# A nanobody against the helix, strand and loop of an AP2/ERF domain protein

The nanobody covers a surface formed by a helix, an exposed strand edge and a neighbouring loop on its target, an AP2/ERF domain-containing protein from Bacteroidota. All structures and outcomes here are computed predictions, and none has been confirmed by experiment.

Target sequence: MEKKGRPATKPPTLKEGFYLEVRSKGSSTGVKIRRDTKAEMEFAVRQYEKSKTVTYLGEVKAGRWVDGKNAGKKT

Starting nanobody: QVQLQESGGGLVQAGGSLRLSCAASGSNLGFLTMGWYRQAPGKEREFVATIKFGGGTNYADSVKGRFTISRDNAKNTVYLQMNSLKPEDTAVYYCAVALKSSGYPNPDFAYWGQGTQVTVSS

Computed backbone of the complex, before any changes:
Amino acid sequence: MEKKGRPATKPPTLKEGFYLEVRSKGSSTGVKIRRDTKAEMEFAVRQYEKSKTVTYLGEVKAGRWVDGKNAGKKT
Amino acid sequence: QVQLQESGGGLVQAGGSLRLSCAASGSNLGFLTMGWYRQAPGKEREFVATIKFGGGTNYADSVKGRFTISRDNAKNTVYLQMNSLKPEDTAVYYCAVALKSSGYPNPDFAYWGQGTQVTVSS
Repeated sequence: MEKKGRPATKPPTLKEGFYLEVRSKGSSTGVKIRRDTKAEMEFAVRQYEKSKTVTYLGEVKAGRWVDGKNAGKKT
Repeated sequence: QVQLQESGGGLVQAGGSLRLSCAASGSNLGFLTMGWYRQAPGKEREFVATIKFGGGTNYADSVKGRFTISRDNAKNTVYLQMNSLKPEDTAVYYCAVALKSSGYPNPDFAYWGQGTQVTVSS
């Protein structure tokens, strides 16, 4: 009798784009923000850095981080 | 990948001025915090100044009022105007790009230039 196991669940590949972590002072956790274009990410950085700590996580292309904090990793 | 190219170092007499430049190349640098650090012989590398994408600045106490950091976001270039130079300002000056927007002393700099020598004679 053939065993039927549950298929492994893969995390989805992150959508291509630019990723930023935004964290309020005193918070131990940040929020991940994605933008479609470099210009939109530039605008986001300018706005959030006024009152938040922003960390550039990287740009995702073809399932990989191509720069930023996560550079070289698979998503 | 990021390349940083410093320029503008040299020999100057005490009381003089120099302007350092750092051109950054590579994708997605235009919205990162940039800064300057320096290292004198036999000393640890020390913070000089940072500037955020939106223009907010931070300075080491030893350079406040004498040094001014600025940036040209269209050119991905950061500048350090150094006035009233003293012999103790003698060091190799390094340009840096930070992944995290926090100011001194919490630098999370991921990219560094090779440095430019500044020598201030008495």

Numbering runs sequentially along each chain, without an antibody scheme. In the starting design, which is the first running best, the binder's CDR2 loop meets the target helix at E42, V45, R46 and E49. CDR3 pairs its backbone with the target strand at V54 and Y56, and CDR1 reaches from the helix across target Y56 to D67 in the loop.

## CDR2 at the target helix

The first candidate, G54W, is predicted to be strongly harmful. Binder G54 hydrogen bonds through its backbone to target E49, and with tryptophan there the nanobody has no reliable placement. Glycine permits close approach and unusual backbone angles, either of which this turn may need.

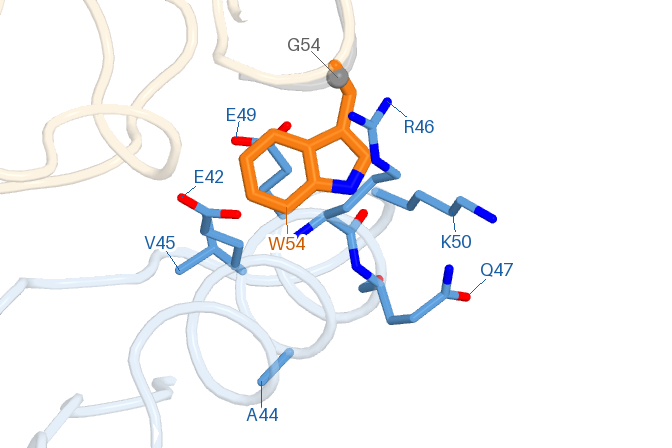
G54W overlaid on the earlier pose, with the old residue in gray, the new one in orange, and target residues including V45, R46 and E49 in blue. These views use one predicted model apiece and draw its polar contacts as dashes; the text follows the consensus of the predictions, so the two can differ.

Next door, F53Y is predicted to be neutral and is not kept. Either ring lies against target E42, V45 and R46, and the backbone bond to E49 persists, so the added hydroxyl appears to contribute little. Some contacts of binder S27 and N28 disappear without evident net cost.

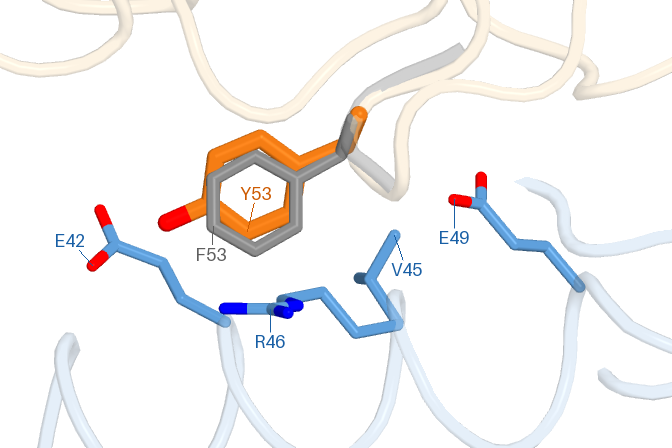
F53Y beside target E42, V45, R46 and E49.

## CDR1 and the surface around target Y56

For N28Y, the prediction is strongly deleterious. Binder N28 rests on target F18 and Y56 and hydrogen bonds to Y56, E59 and D67. Tyrosine exchanges all of this for contact with target K38, and the bonds from binder S27 to target D67 and binder F53 to target E49 also go. The ring is probably too large for the polar niche that the short amide occupies.

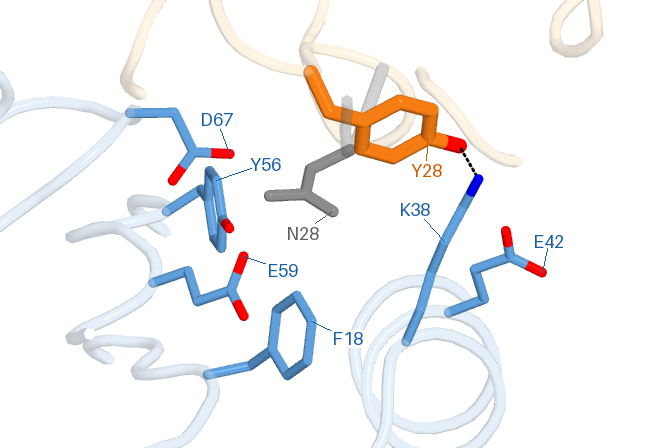
N28Y with target F18, K38, Y56, E59 and D67.

The candidate combining F31T and S101F is predicted to be very harmful. Binder F31 had spread across target K38, M41, E42, V45 and Y56, while binder S101 bonded to target V54. The variant settles into no dependable arrangement. Removing a broad hydrophobic contact and crowding the strand are both plausible causes, and the pair cannot separate them.

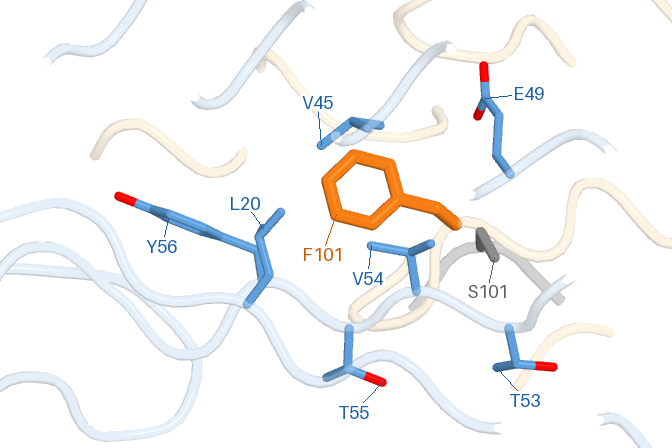
S101F among target L20, V45, E49, V54 and Y56.

L32E is also predicted to be highly deleterious. Binder L32 leans on target Y56, whereas the glutamate variant cannot be positioned with confidence. A likely reason is that a charged carboxylate gives up water poorly beside an aromatic surface that suits leucine.

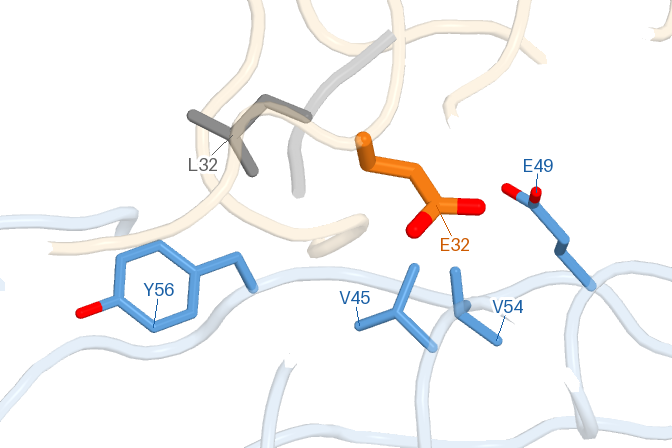
L32E overlaid on the earlier pose, near target V45, E49, V54 and Y56.

## CDR3 along the strand edge

S101Y is predicted to be harmful. Binder S101 pairs backbone to backbone with target V54, sits against it, and offers its hydroxyl to the V54 backbone. Tyrosine retains only the backbone pairing, presumably because its hydroxyl is held too far out to replace that of serine.

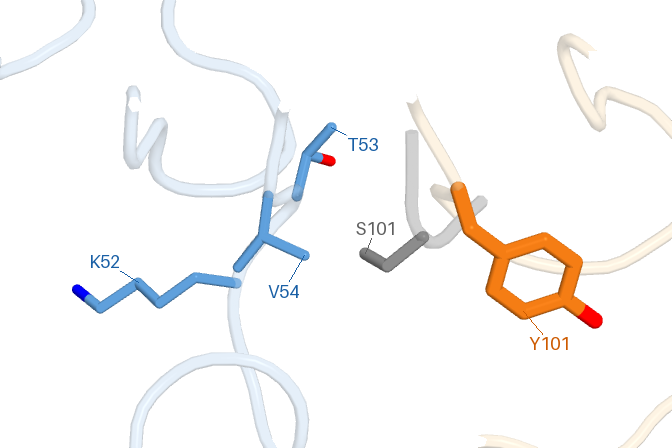
S101Y next to target K52, T53 and V54.

At the same position, S101G is predicted to be strongly harmful. Again only the backbone pairing with target V54 survives, and binder F53 also loses its bond to target E49. Since both a larger and a smaller residue do worse, the compact polar side chain of serine seems valuable in itself. Glycine may additionally loosen the loop.

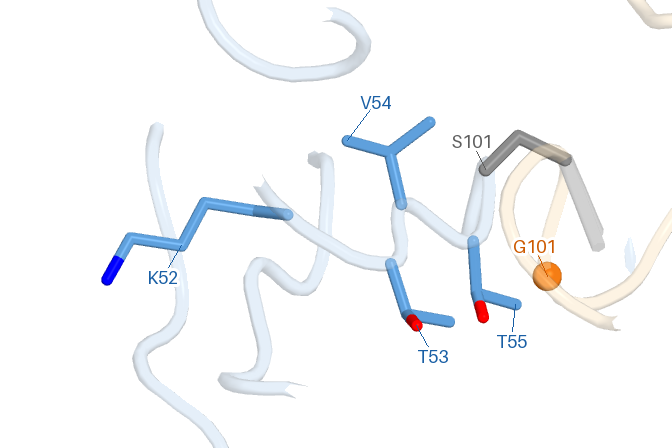
S101G alongside target K52, T53, V54 and T55.

The swap L99F is predicted to be beneficial, and this candidate becomes the running best. Both residues pair their backbone with target Y56 and lie against G68 and K69 in the target loop. Phenylalanine gives up leucine's packing on Y56, and binder S27 and N28 shed some contacts. A flat ring may fit the loop surface better, although the contacts alone do not explain the gain.

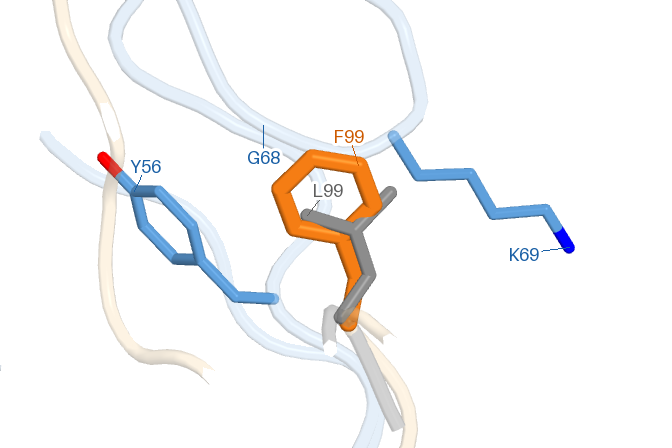
L99F with target Y56, G68 and K69.

## The CDR2 turn and the CDR3 loop

Together, G54Y and F99L are predicted to be strongly deleterious. Binder Y54 contacts target R46 and E49 and hydrogen bonds to E49, L99 and L32 pack against target Y56, and binder K52 trades its bond to the E49 backbone for a salt bridge. Meanwhile binder F31 loses target V45, and binder F53 loses target R46. Undoing L99F probably accounts for some of the decline, and bulk at position 54 may add to it. New contacts do not guarantee a better design.

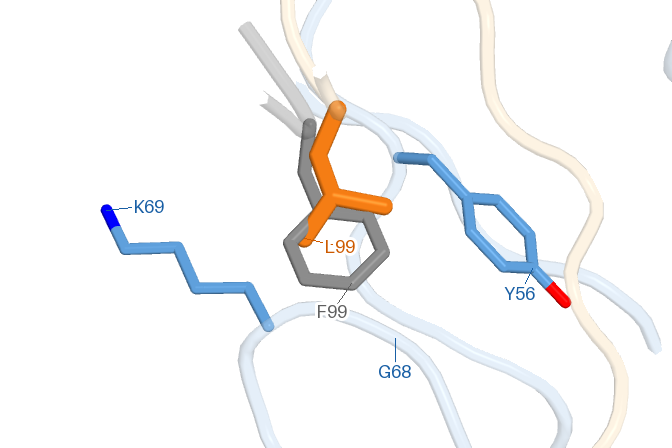
F99L beside target Y56, G68 and K69.

Another pair at these positions, G54T with F99S, is predicted to be very harmful. No trustworthy complex emerges to show what becomes of the contacts with target E49, Y56, G68 and K69. Branched threonine could strain the turn, and serine offers little packing surface, but neither swap is tested alone.

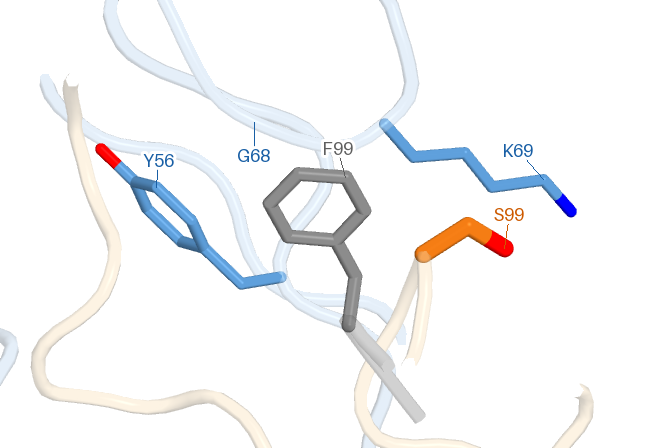
F99S overlaid on the earlier pose, with target Y56, G68 and K69.

Further along CDR3, P105G is predicted to be deleterious. Neither residue keeps a consistent contact with the target, so the cause is probably indirect. Proline restricts the backbone and may hold the loop in a useful shape that flexible glycine cannot maintain.

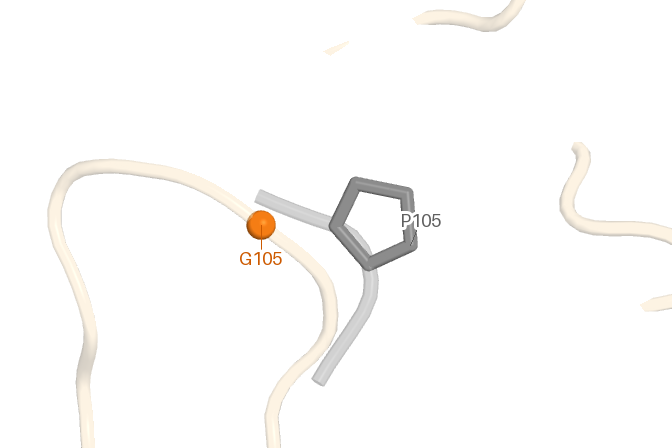
P105G with the earlier binder overlaid on the new pose and no target residue near enough to draw.

F99E, made alone, is predicted to be strongly harmful. The backbone pairing with target Y56 and the packing on G68 and K69 vanish, leaving glutamate just grazing target T55. Binder S101 also stops packing against target V54. Although target K69 offers an opposite charge, the site appears to prefer a sizeable nonpolar group.

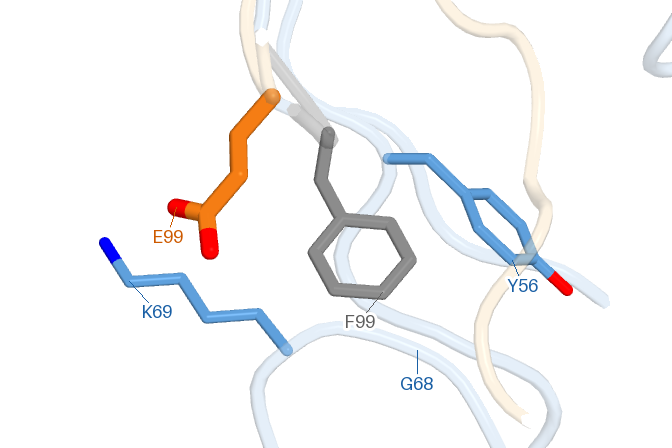
F99E near target Y56, G68 and K69.

The prediction for F99N with K100Q is highly deleterious. Binder N99 keeps the backbone pairing and touches target Y56, but no longer covers G68 and K69. Binder Q100 moves from target T53 to T55 and removes a positive charge near target R23, while binder S101 loses its packing on target V54. Any relief of repulsion may be outweighed by losing the ring, though the two effects are not separated.

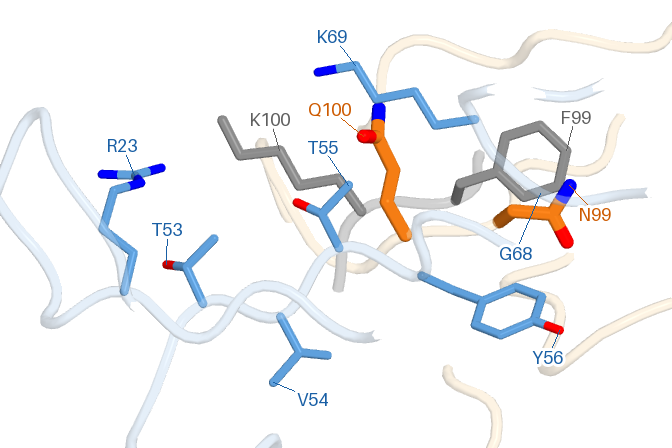
F99N and K100Q with target R23, T53, T55, Y56, G68 and K69.

Y104R is predicted to be helpful and joins L99F in the running best. Neither tyrosine nor arginine here stays in contact with the target. Elsewhere, binder L32 gains target Y56 and binder S102 gains target T53, while binder F31 loses target V45. This suggests a small shift in how the nanobody sits, but no direct contact explains the benefit.

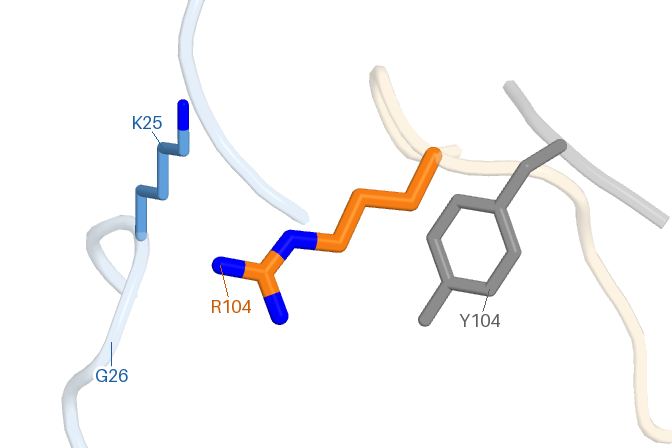
Y104R with target K25 and G26.

## Across the helix and the strand

The candidate carrying F53L and K100T is predicted to be beneficial, and both swaps enter the running best. Binder L53 still covers target E42 and V45, though it no longer reaches R46. Binder K100 had rested on target T53 with its charge close to target R23, whereas uncharged T100 hydrogen bonds to target T55. Binder N28 also gains a bond to the backbone of target G68. Replacing repulsion with a hydrogen bond is an attractive explanation, but the credit belongs to the pair.

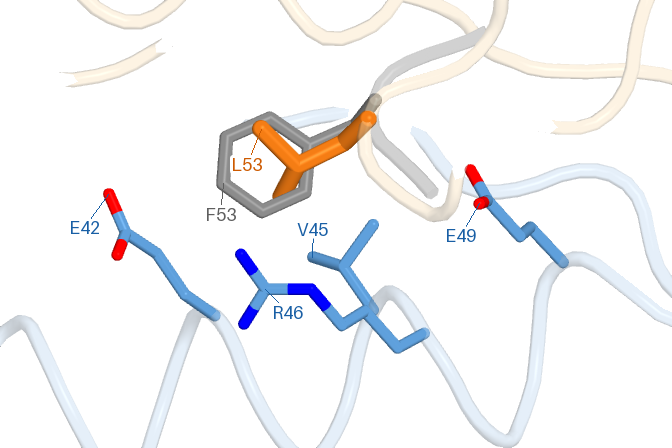
F53L beside target E42, V45, R46 and E49.

L32F combined with L53H is predicted to be strongly harmful. By now binder L32 nestles among target V45, V54, T55 and Y56, and phenylalanine extends this to L20 and M41. Binder H53 keeps the contacts with target E42 and V45, but binder N28 loses its hold on target D67 and G68. The larger ring may displace CDR1, or polar histidine may suit the helix poorly, and either could be responsible.

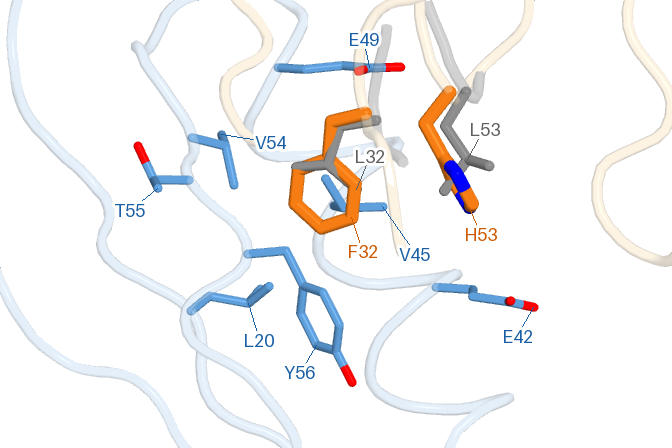
L32F and L53H among target L20, E42, V45, V54 and Y56.

Binder K52L is predicted to be harmless, with no gain, so the running best is unchanged. Leucine still lies against target E49 but cannot make lysine's hydrogen bond to its backbone. That bond and the positive charge therefore seem dispensable.

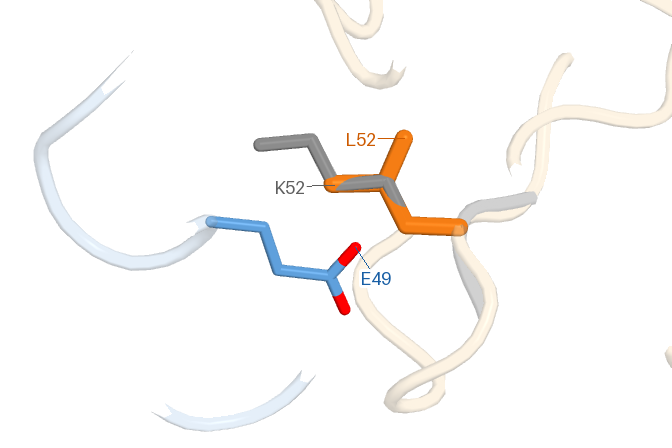
Binder K52L next to target E49.

For S102T the prediction is neutral, and serine stays. Binder S102 sits against target T53, which threonine only brushes. This contact apparently tolerates some loosening.

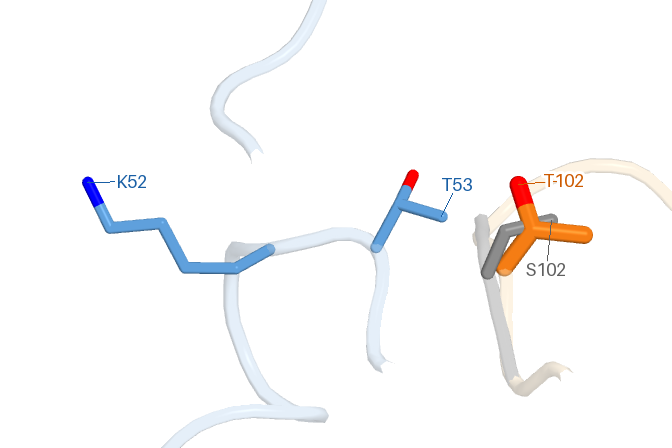
S102T with target K52 and T53.

## The whole interface

The overall best design carries F53L, L99F, K100T and Y104R, a combination predicted to be strongly beneficial relative to the start.

Final nanobody: QVQLQESGGGLVQAGGSLRLSCAASGSNLGFLTMGWYRQAPGKEREFVATIKLGGGTNYADSVKGRFTISRDNAKNTVYLQMNSLKPEDTAVYYCAVAFTSSGRPNPDFAYWGQGTQVTVSS

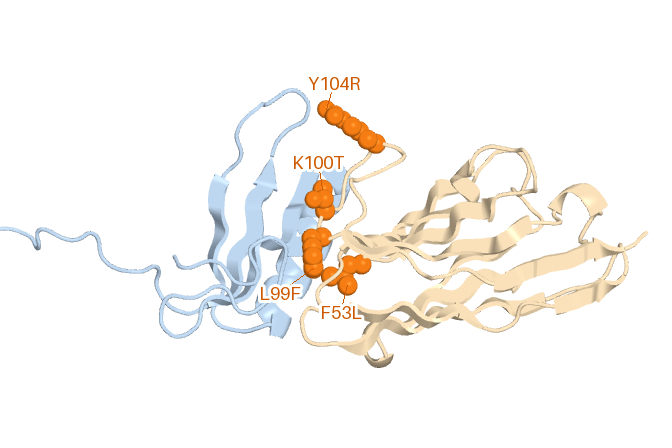
The final complex, with the target in pale blue, the binder in pale orange and the side chains that differ from the start as orange spheres.

The predictions favor a binder whose CDR3 pairs with the target strand, using the backbones of positions 99 and 101 to meet target Y56 and V54. Position 99 does best with a large hydrophobic side chain, preferably phenylalanine, over target G68 and K69. Position 101 favors small, polar serine, which in the final model also bonds to target E49. Threonine at 100 bonds to target T55 and avoids a like charge near R23, although its benefit is seen only together with leucine at 53. Away from direct contact, arginine at 104 and proline at 105 are preferred.

On the helix side, the predictions favor a leucine or phenyl-type ring at binder position 53, against target E42 and V45, and glycine at 54, whose backbone meets target E49. In CDR1 they favor leucine at 32, between helix and strand, and compact asparagine at 28, beside target D67 and G68. Binder positions 52 and 102 tolerate the swaps tried.

The changes to avoid, on these predictions, are a negative charge at binder position 32 or 99, a bulky ring at 28 or 101, and glycine at 101 or 105. Side chains at 54, small polar residues at 31 or 99, and L32F with L53H also look unfavorable, though that evidence varies in strength, since among these only G54W is tested alone.